Q: The target is the NikR nickel-binding C-terminal domain-containing protein from Alphaproteobacteria: MVAERGLPSRSQMIAELIRHELAEHSGERPDAMLAGTITLIYRAESGRVRHALAQTQLGYVKEVISAQNVFLEDDQAMEVLLVQGPAERLQQLCDALRKVRGVQQIKLVTTTALLPPLHFHGDDAPFDGESTPP

The starting nanobody, numbered sequentially, is: EVQLLESGGGLVQPGGSLRLSCAASGRPISDYGMAWFRQAPGKERELVSEIYFNGSAYYADSVKGRFTISRDNSKNTLYLQMNSLKPEDTAVYYCNAELATEDGRLDYWGQGTLVTVSS

The predicted pose of the binder on its target:
Amino acid sequence: MVAERGLPSRSQMIAELIRHELAEHSGERPDAMLAGTITLIYRAESGRVRHALAQTQLGYVKEVISAQNVFLEDDQAMEVLLVQGPAERLQQLCDALRKVRGVQQIKLVTTTALLPPLHFHGDDAPFDGESTPP
Amino acid sequence: EVQLLESGGGLVQPGGSLRLSCAASGRPISDYGMAWFRQAPGKERELVSEIYFNGSAYYADSVKGRFTISRDNSKNTLYLQMNSLKPEDTAVYYCNAELATEDGRLDYWGQGTLVTVSS
């Protein structure tokens, strides 16, 4: 999707289009770190769906911080996942969960207000490339 | 919107085999929870098998060990390999794509393919 505006260089126009696409996806660069919740309602009558949900989450152990599960009336259950990670990974997890058969509703809500770090590597990037400031 | 078209049904003798295909268009089947259902005359539609994103599958007790669900995302096609067929397997078989949203779930159905198991 490249549009030429006539006056700016082609490179400047491409850069403007890219910035416009990124702004429309506020907080949604693929590598942007986000926190949030995934709330889902699922059929709980046989345990089959809950097993599939758990298997899905095993691929996202770095992103899923905790999960709460509440059984509801009419053989339904609610699960709320507290998540944090790259925006692309959170969307991939949500997409994987929404296609588990038996899930009735699902919503991902994200924020740039990250959870406090619990580990020693919150600020250290081995490939940062910059010297430690004095 | 995904569109689903089943094929591969037909008449087969007991003990025989058939492979059903569900060709999808409009959207990739990898975006959906995919399953096979069947409906015999005068009966309710029942789940036969469903496949999960990691390749594992669920089978109804009546078909376990005889039927195998699979998908080929590059061909956008879901399959049902049916072995050791019995007269009780006679039904119209339907492909189903399911997706949860924040307001409920969406279901997309094919038109079905008839399987008749008869001597």

All structures and binding effects here are computed, not measured.

If G33E, L99V and E102Y were adopted, would they be worth keeping?

A: No, predicted binding declines sharply. Binder G33 originally makes a backbone hydrogen bond to target R101, while the CDR3 residues L99 and E102 rest against target R98 and K107. The variant has no reliable pose. Glutamate may crowd the space glycine leaves, but the mutations cannot be judged separately.

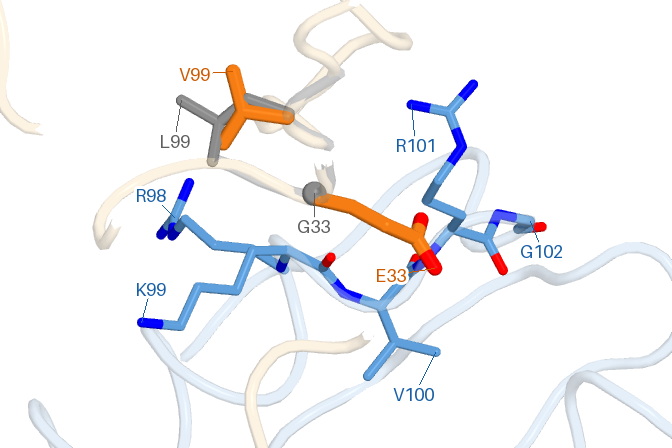
G33E and L99V overlaid on the earlier pose near target R98 and R101, with old side chains gray, new ones orange and target residues blue. Only one of the repeated predictions is pictured each time, with dashes for its possible hydrogen bonds; the description keeps to bonds found in a majority of the models.

Q: Do A100G, T101S and G104R tend to improve or spoil binding?

A: They tend to spoil it, by prediction. In CDR3, G100 and S101 keep the backbone hydrogen bonds to target R98 and I106, but losing alanine's methyl removes packing against target R98, V103, Q105 and I106. Binder R104, like the glycine, only grazes the target.

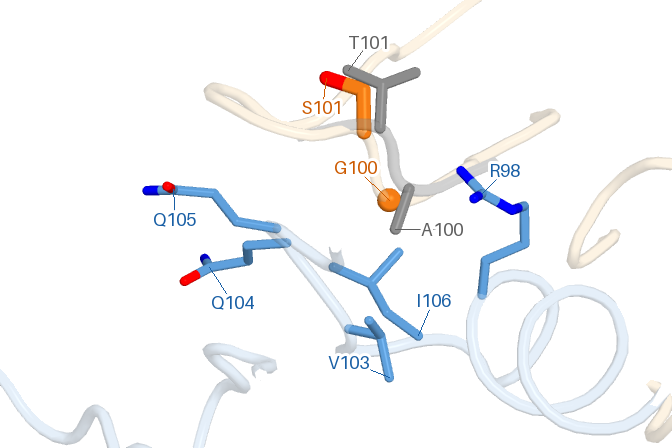
A100G and T101S beside target R98, V103 and I106.

Q: If we swap in F53D and L99Q, does the binder hold on any differently?

A: Yes, it is predicted to hold on better, and this becomes the best design so far. In CDR2, F53 lies against target T56, whereas D53 forms a salt bridge with target K99. Binder Q99 still packs against target R98. The new charge pair is the likelier explanation, though it is not isolated.

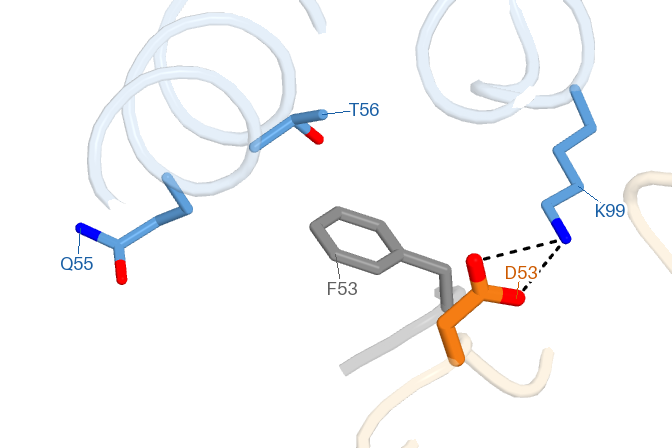
F53D with target T56 and K99.

Q: Is the effect of E50I, Y58N and A100G on affinity positive, negative or null?

A: About null in the predictions, so none is kept. In CDR2, I50 still lies against target R101 but gives up glutamate's salt bridges to target R48 and R101, and N58 largely loses tyrosine's contact with R48. Binder G100 again sheds its packing. These losses do not explain the unchanged result.

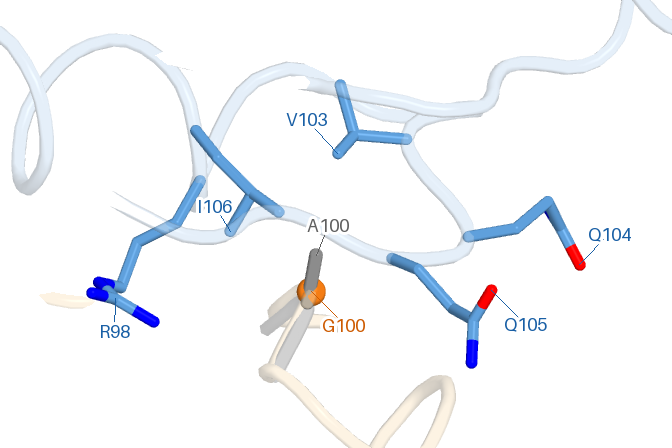
A100G facing target R98, V103 and I106.

Q: Do G33A, E102P and G104S bring stronger binding than the best design so far?

A: No, modelled binding weakens. Binder E102 has a salt bridge to target K107 and a backbone hydrogen bond to target I106. Proline, lacking both charge and an amide hydrogen, retains only packing against K107. In CDR1, A33 gains packing but loses a backbone bond to target K99, and binder A35 loses contact with target R101. Binder S104 stays peripheral.

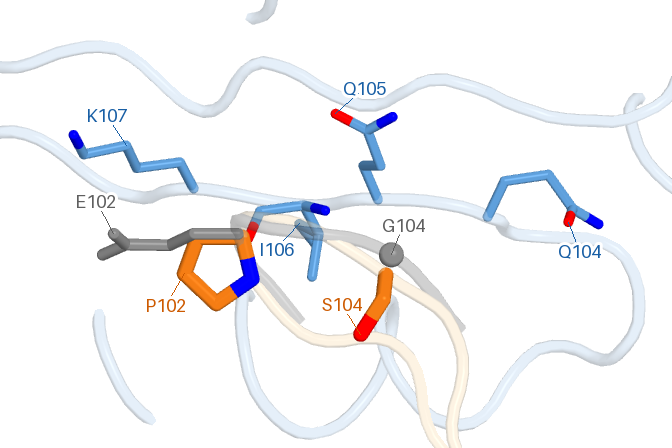
E102P and G104S along target Q104 to K107.

Q: Weaker or stronger: the binder with T101F and G104D?

A: Much weaker, as computed. Binder F101 keeps the backbone bond to target I106, D104 hardly reaches the target, and binder A100 loses its packing against target Q105. Such small changes do not account for the drop; the CDR3 loop may tolerate these side chains poorly.

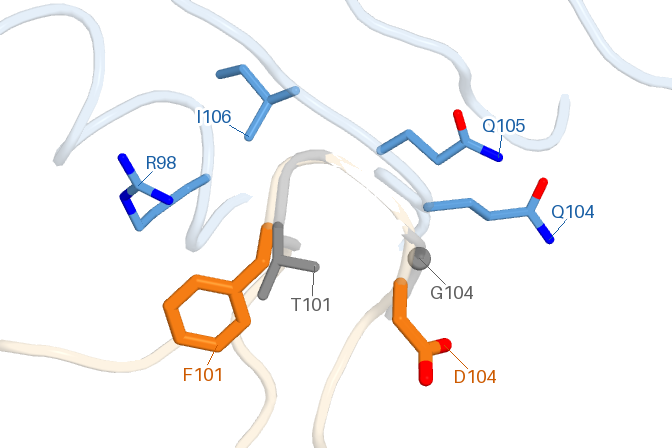
T101F and G104D near target Q104 and I106.

Q: Would M34Q and G104E be worth adopting?

A: No, predicted binding declines. Neither position has much target contact before or after. Elsewhere, binder G33 loses its backbone bond to target K99 and binder A35 its packing against target R101. Residue 34 usually points into a nanobody's core, so a polar replacement might shift CDR1.

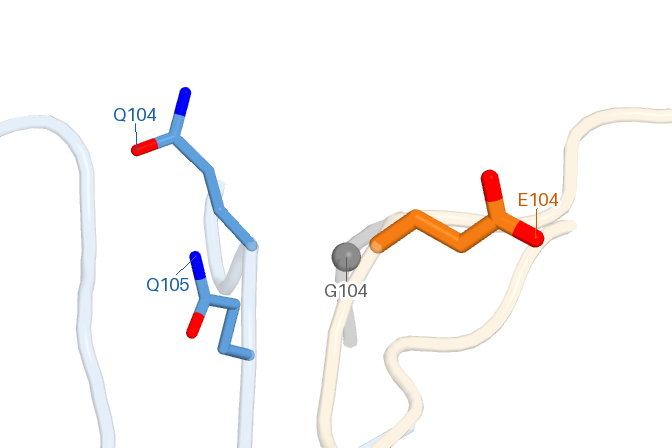
G104E beside target Q104 and Q105.

Q: Do Y32I and G104P improve or spoil binding?

A: They are predicted to spoil it badly, leaving no dependable pose. Beforehand, binder Y32 only brushes target K99, and binder G104 target Q104 and Q105. Loop shape may be the issue, since proline forbids many backbone angles open to glycine.

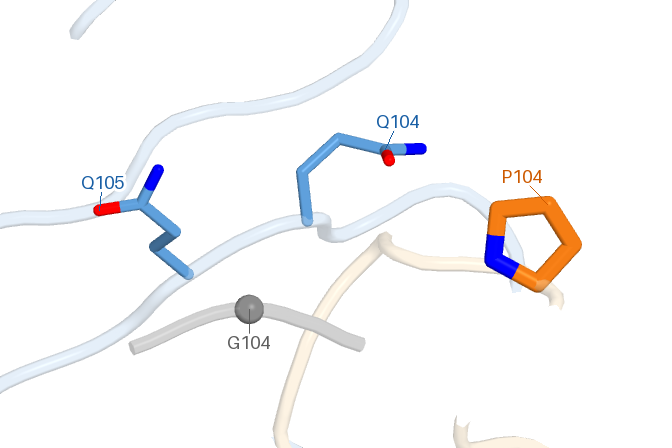
G104P overlaid on the earlier pose near target Q104 and Q105.

Q: With D53F, Q99G and D103G swapped in, does the hold change?

A: Yes, the modelled hold loosens. Binder F53 finds no lasting contact to replace the salt bridge with target K99, and G99 gives up the packing against target R98. Binder position 103 remains marginal, while binder E98 switches its salt bridge from target R101 to R43. This fits a useful role for D53, without proving it.

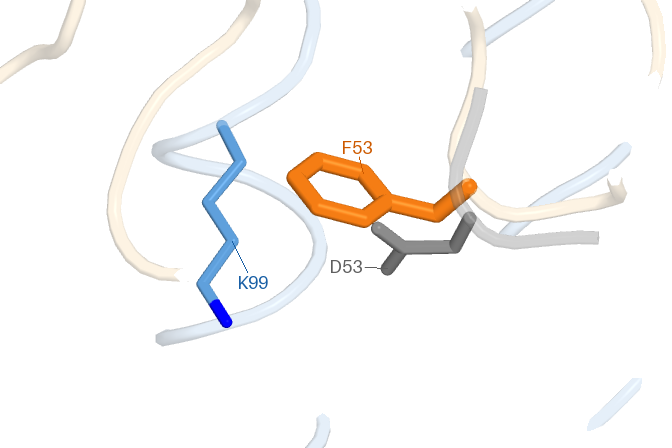
D53F beside target K99.

Q: What is the effect of D31L and E50Q: positive, negative or null?

A: Positive, by prediction, making this the best design so far. Binder L31 in CDR1 only skims target K99, as the aspartate does. Binder Q50 still rests against target R101 but loses the salt bridges to target R48 and R101. The contacts do not explain the gain.

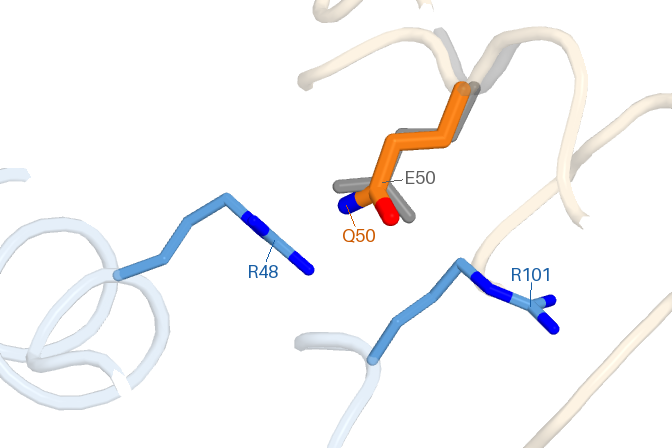
E50Q with target R48 and R101.

Q: Do Q50E, E98I and R105V bring about stronger binding?

A: Yes, stronger binding is predicted, and this is now the best design so far. Binder E50 restores the salt bridges to target R48 and R101. In CDR3, I98 trades glutamate's salt bridge to R101 and hydrogen bond to target G102 for packing against target K99 and R101, whose long carbon stems can suit a hydrophobic neighbor.

Binder V105 packs against target Q104, giving up a backbone bond there but removing a positive charge near target R43. That relief may help offset contacts lost at binder G33, A35 and A100, though no mutation can take sole credit.

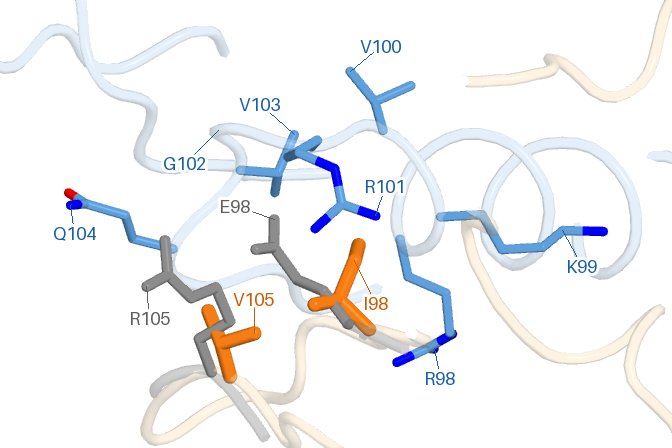
E98I and R105V against target K99, R101 and Q104.

Q: Weaker or stronger with S30Q, L31E and N96Y?

A: Far weaker in the predictions, with no convincing pose. Beforehand, binder S30 makes a backbone hydrogen bond to target K99, L31 hardly touches it, and N96, at the base of CDR3, hydrogen-bonds to target R101. Tyrosine may be too bulky beside that arginine.

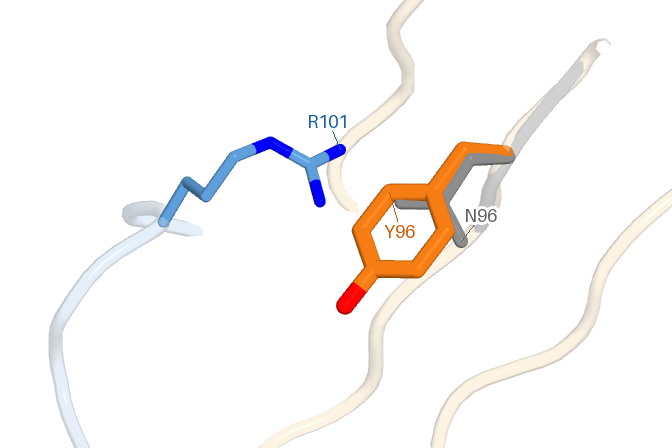
N96Y overlaid on the earlier pose beside target R101.

Q: If Y58E and T101Y were adopted, would they be worth keeping?

A: No, computed binding declines. Binder Y58 lies against target R48; glutamate forms no salt bridge in its place and merely grazes target H51. Binder Y101 keeps the backbone bond to target I106, so the larger ring adds no evident contact.

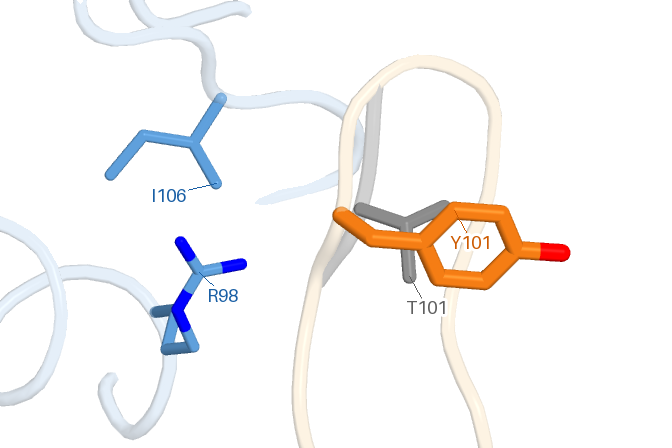
T101Y near target R98 and I106.

Q: Do Y32K and G104D tend to improve or spoil binding?

A: They spoil predicted binding severely, and no trustworthy pose emerges. Both binder positions start with only glancing contacts. Lysine near target K99 could be repelled, but Y32I and G104D each appear in another much weaker candidate, so disturbed loop shape is also plausible.

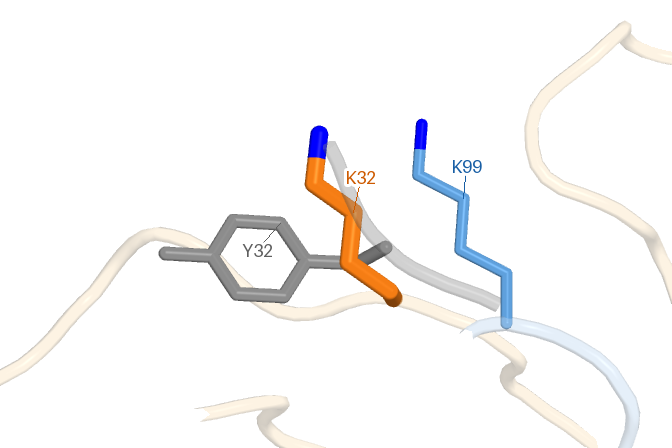
Y32K beside target K99.

Q: If we swap in G33I, N96G and D103N, does the binder hold on differently?

A: Yes, its predicted hold is far poorer, with no settled pose. Binder G33 and N96 both hydrogen-bond to target R101 beforehand, while D103 scarcely meets target Q105. Isoleucine may crowd the arginine, and glycine removes the side chain that bonds to it.

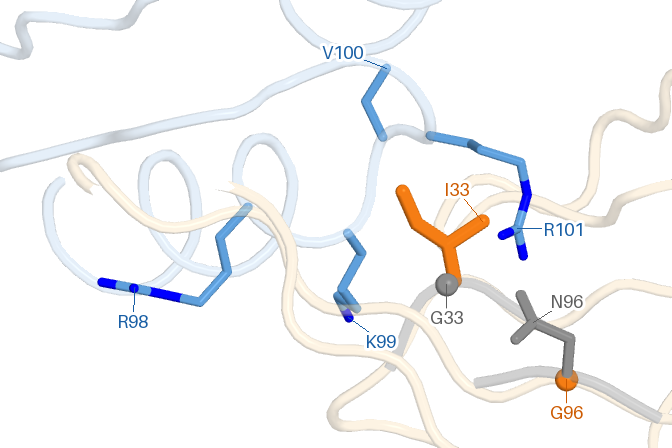
G33I and N96G overlaid on the earlier pose around target R101.

Q: Is the effect of E50F and N54D positive, negative or null?

A: Strongly negative, as modelled, and the pose is uncertain. Binder E50 pairs with target R48 and R101, while N54 has no consistent contact. Since candidates with isoleucine or glutamine at 50 fare no worse, lost charge alone seems insufficient; the ring's bulk or D54 may be responsible.

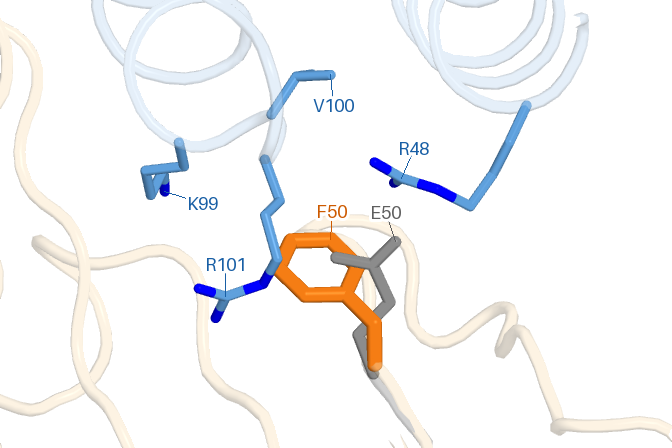
E50F overlaid on the earlier pose near target R48 and R101.

Q: Which design is best overall?

A: The one carrying D31L, F53D, E98I, L99Q and R105V, with E50 restored. It is predicted to bind far better than the start, with a confidently modelled interface: EVQLLESGGGLVQPGGSLRLSCAASGRPISLYGMAWFRQAPGKERELVSEIYDNGSAYYADSVKGRFTISRDNSKNTLYLQMNSLKPEDTAVYYCNAIQATEDGVLDYWGQGTLVTVSS

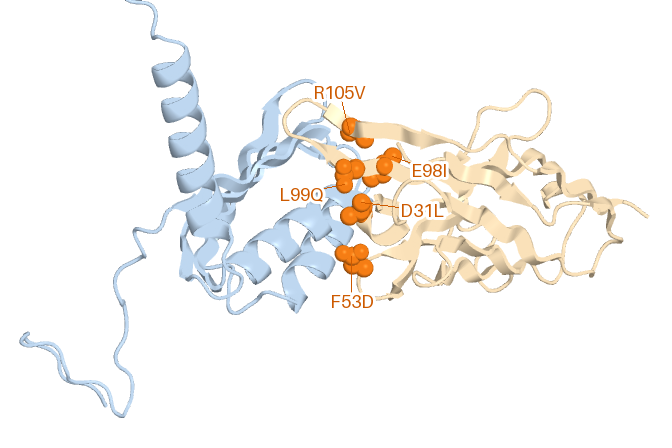
The final complex, with the target pale blue, the binder pale orange and side chains differing from the start as orange spheres.

Q: What does this target want from a binder?

A: The predictions favor acidic and nonpolar partners for its basic surface. Target R101 is central, met by binder E50, N96, the G33 backbone, and packing from I98 and framework F37. Binder position 50 also accommodates glutamine. Target K99 pairs with binder D53 and the S30 backbone, target K107 with binder E102, and target R48 with binder E50 and Y58.

In CDR3, the predictions favor backbone hydrogen bonds from positions 100 to 102 to target R98 and I106, with Q99 and a small A100 against target R98, and an uncharged V105 against target Q104.

They disfavor candidates that enlarge binder G33, replace Y32 or N96, put aromatic rings at 50 or 101, or put proline at 102. Every candidate replacing binder G104 also fares worse, despite its minimal contact. Because mutations always come in groups, each of these preferences remains an inference.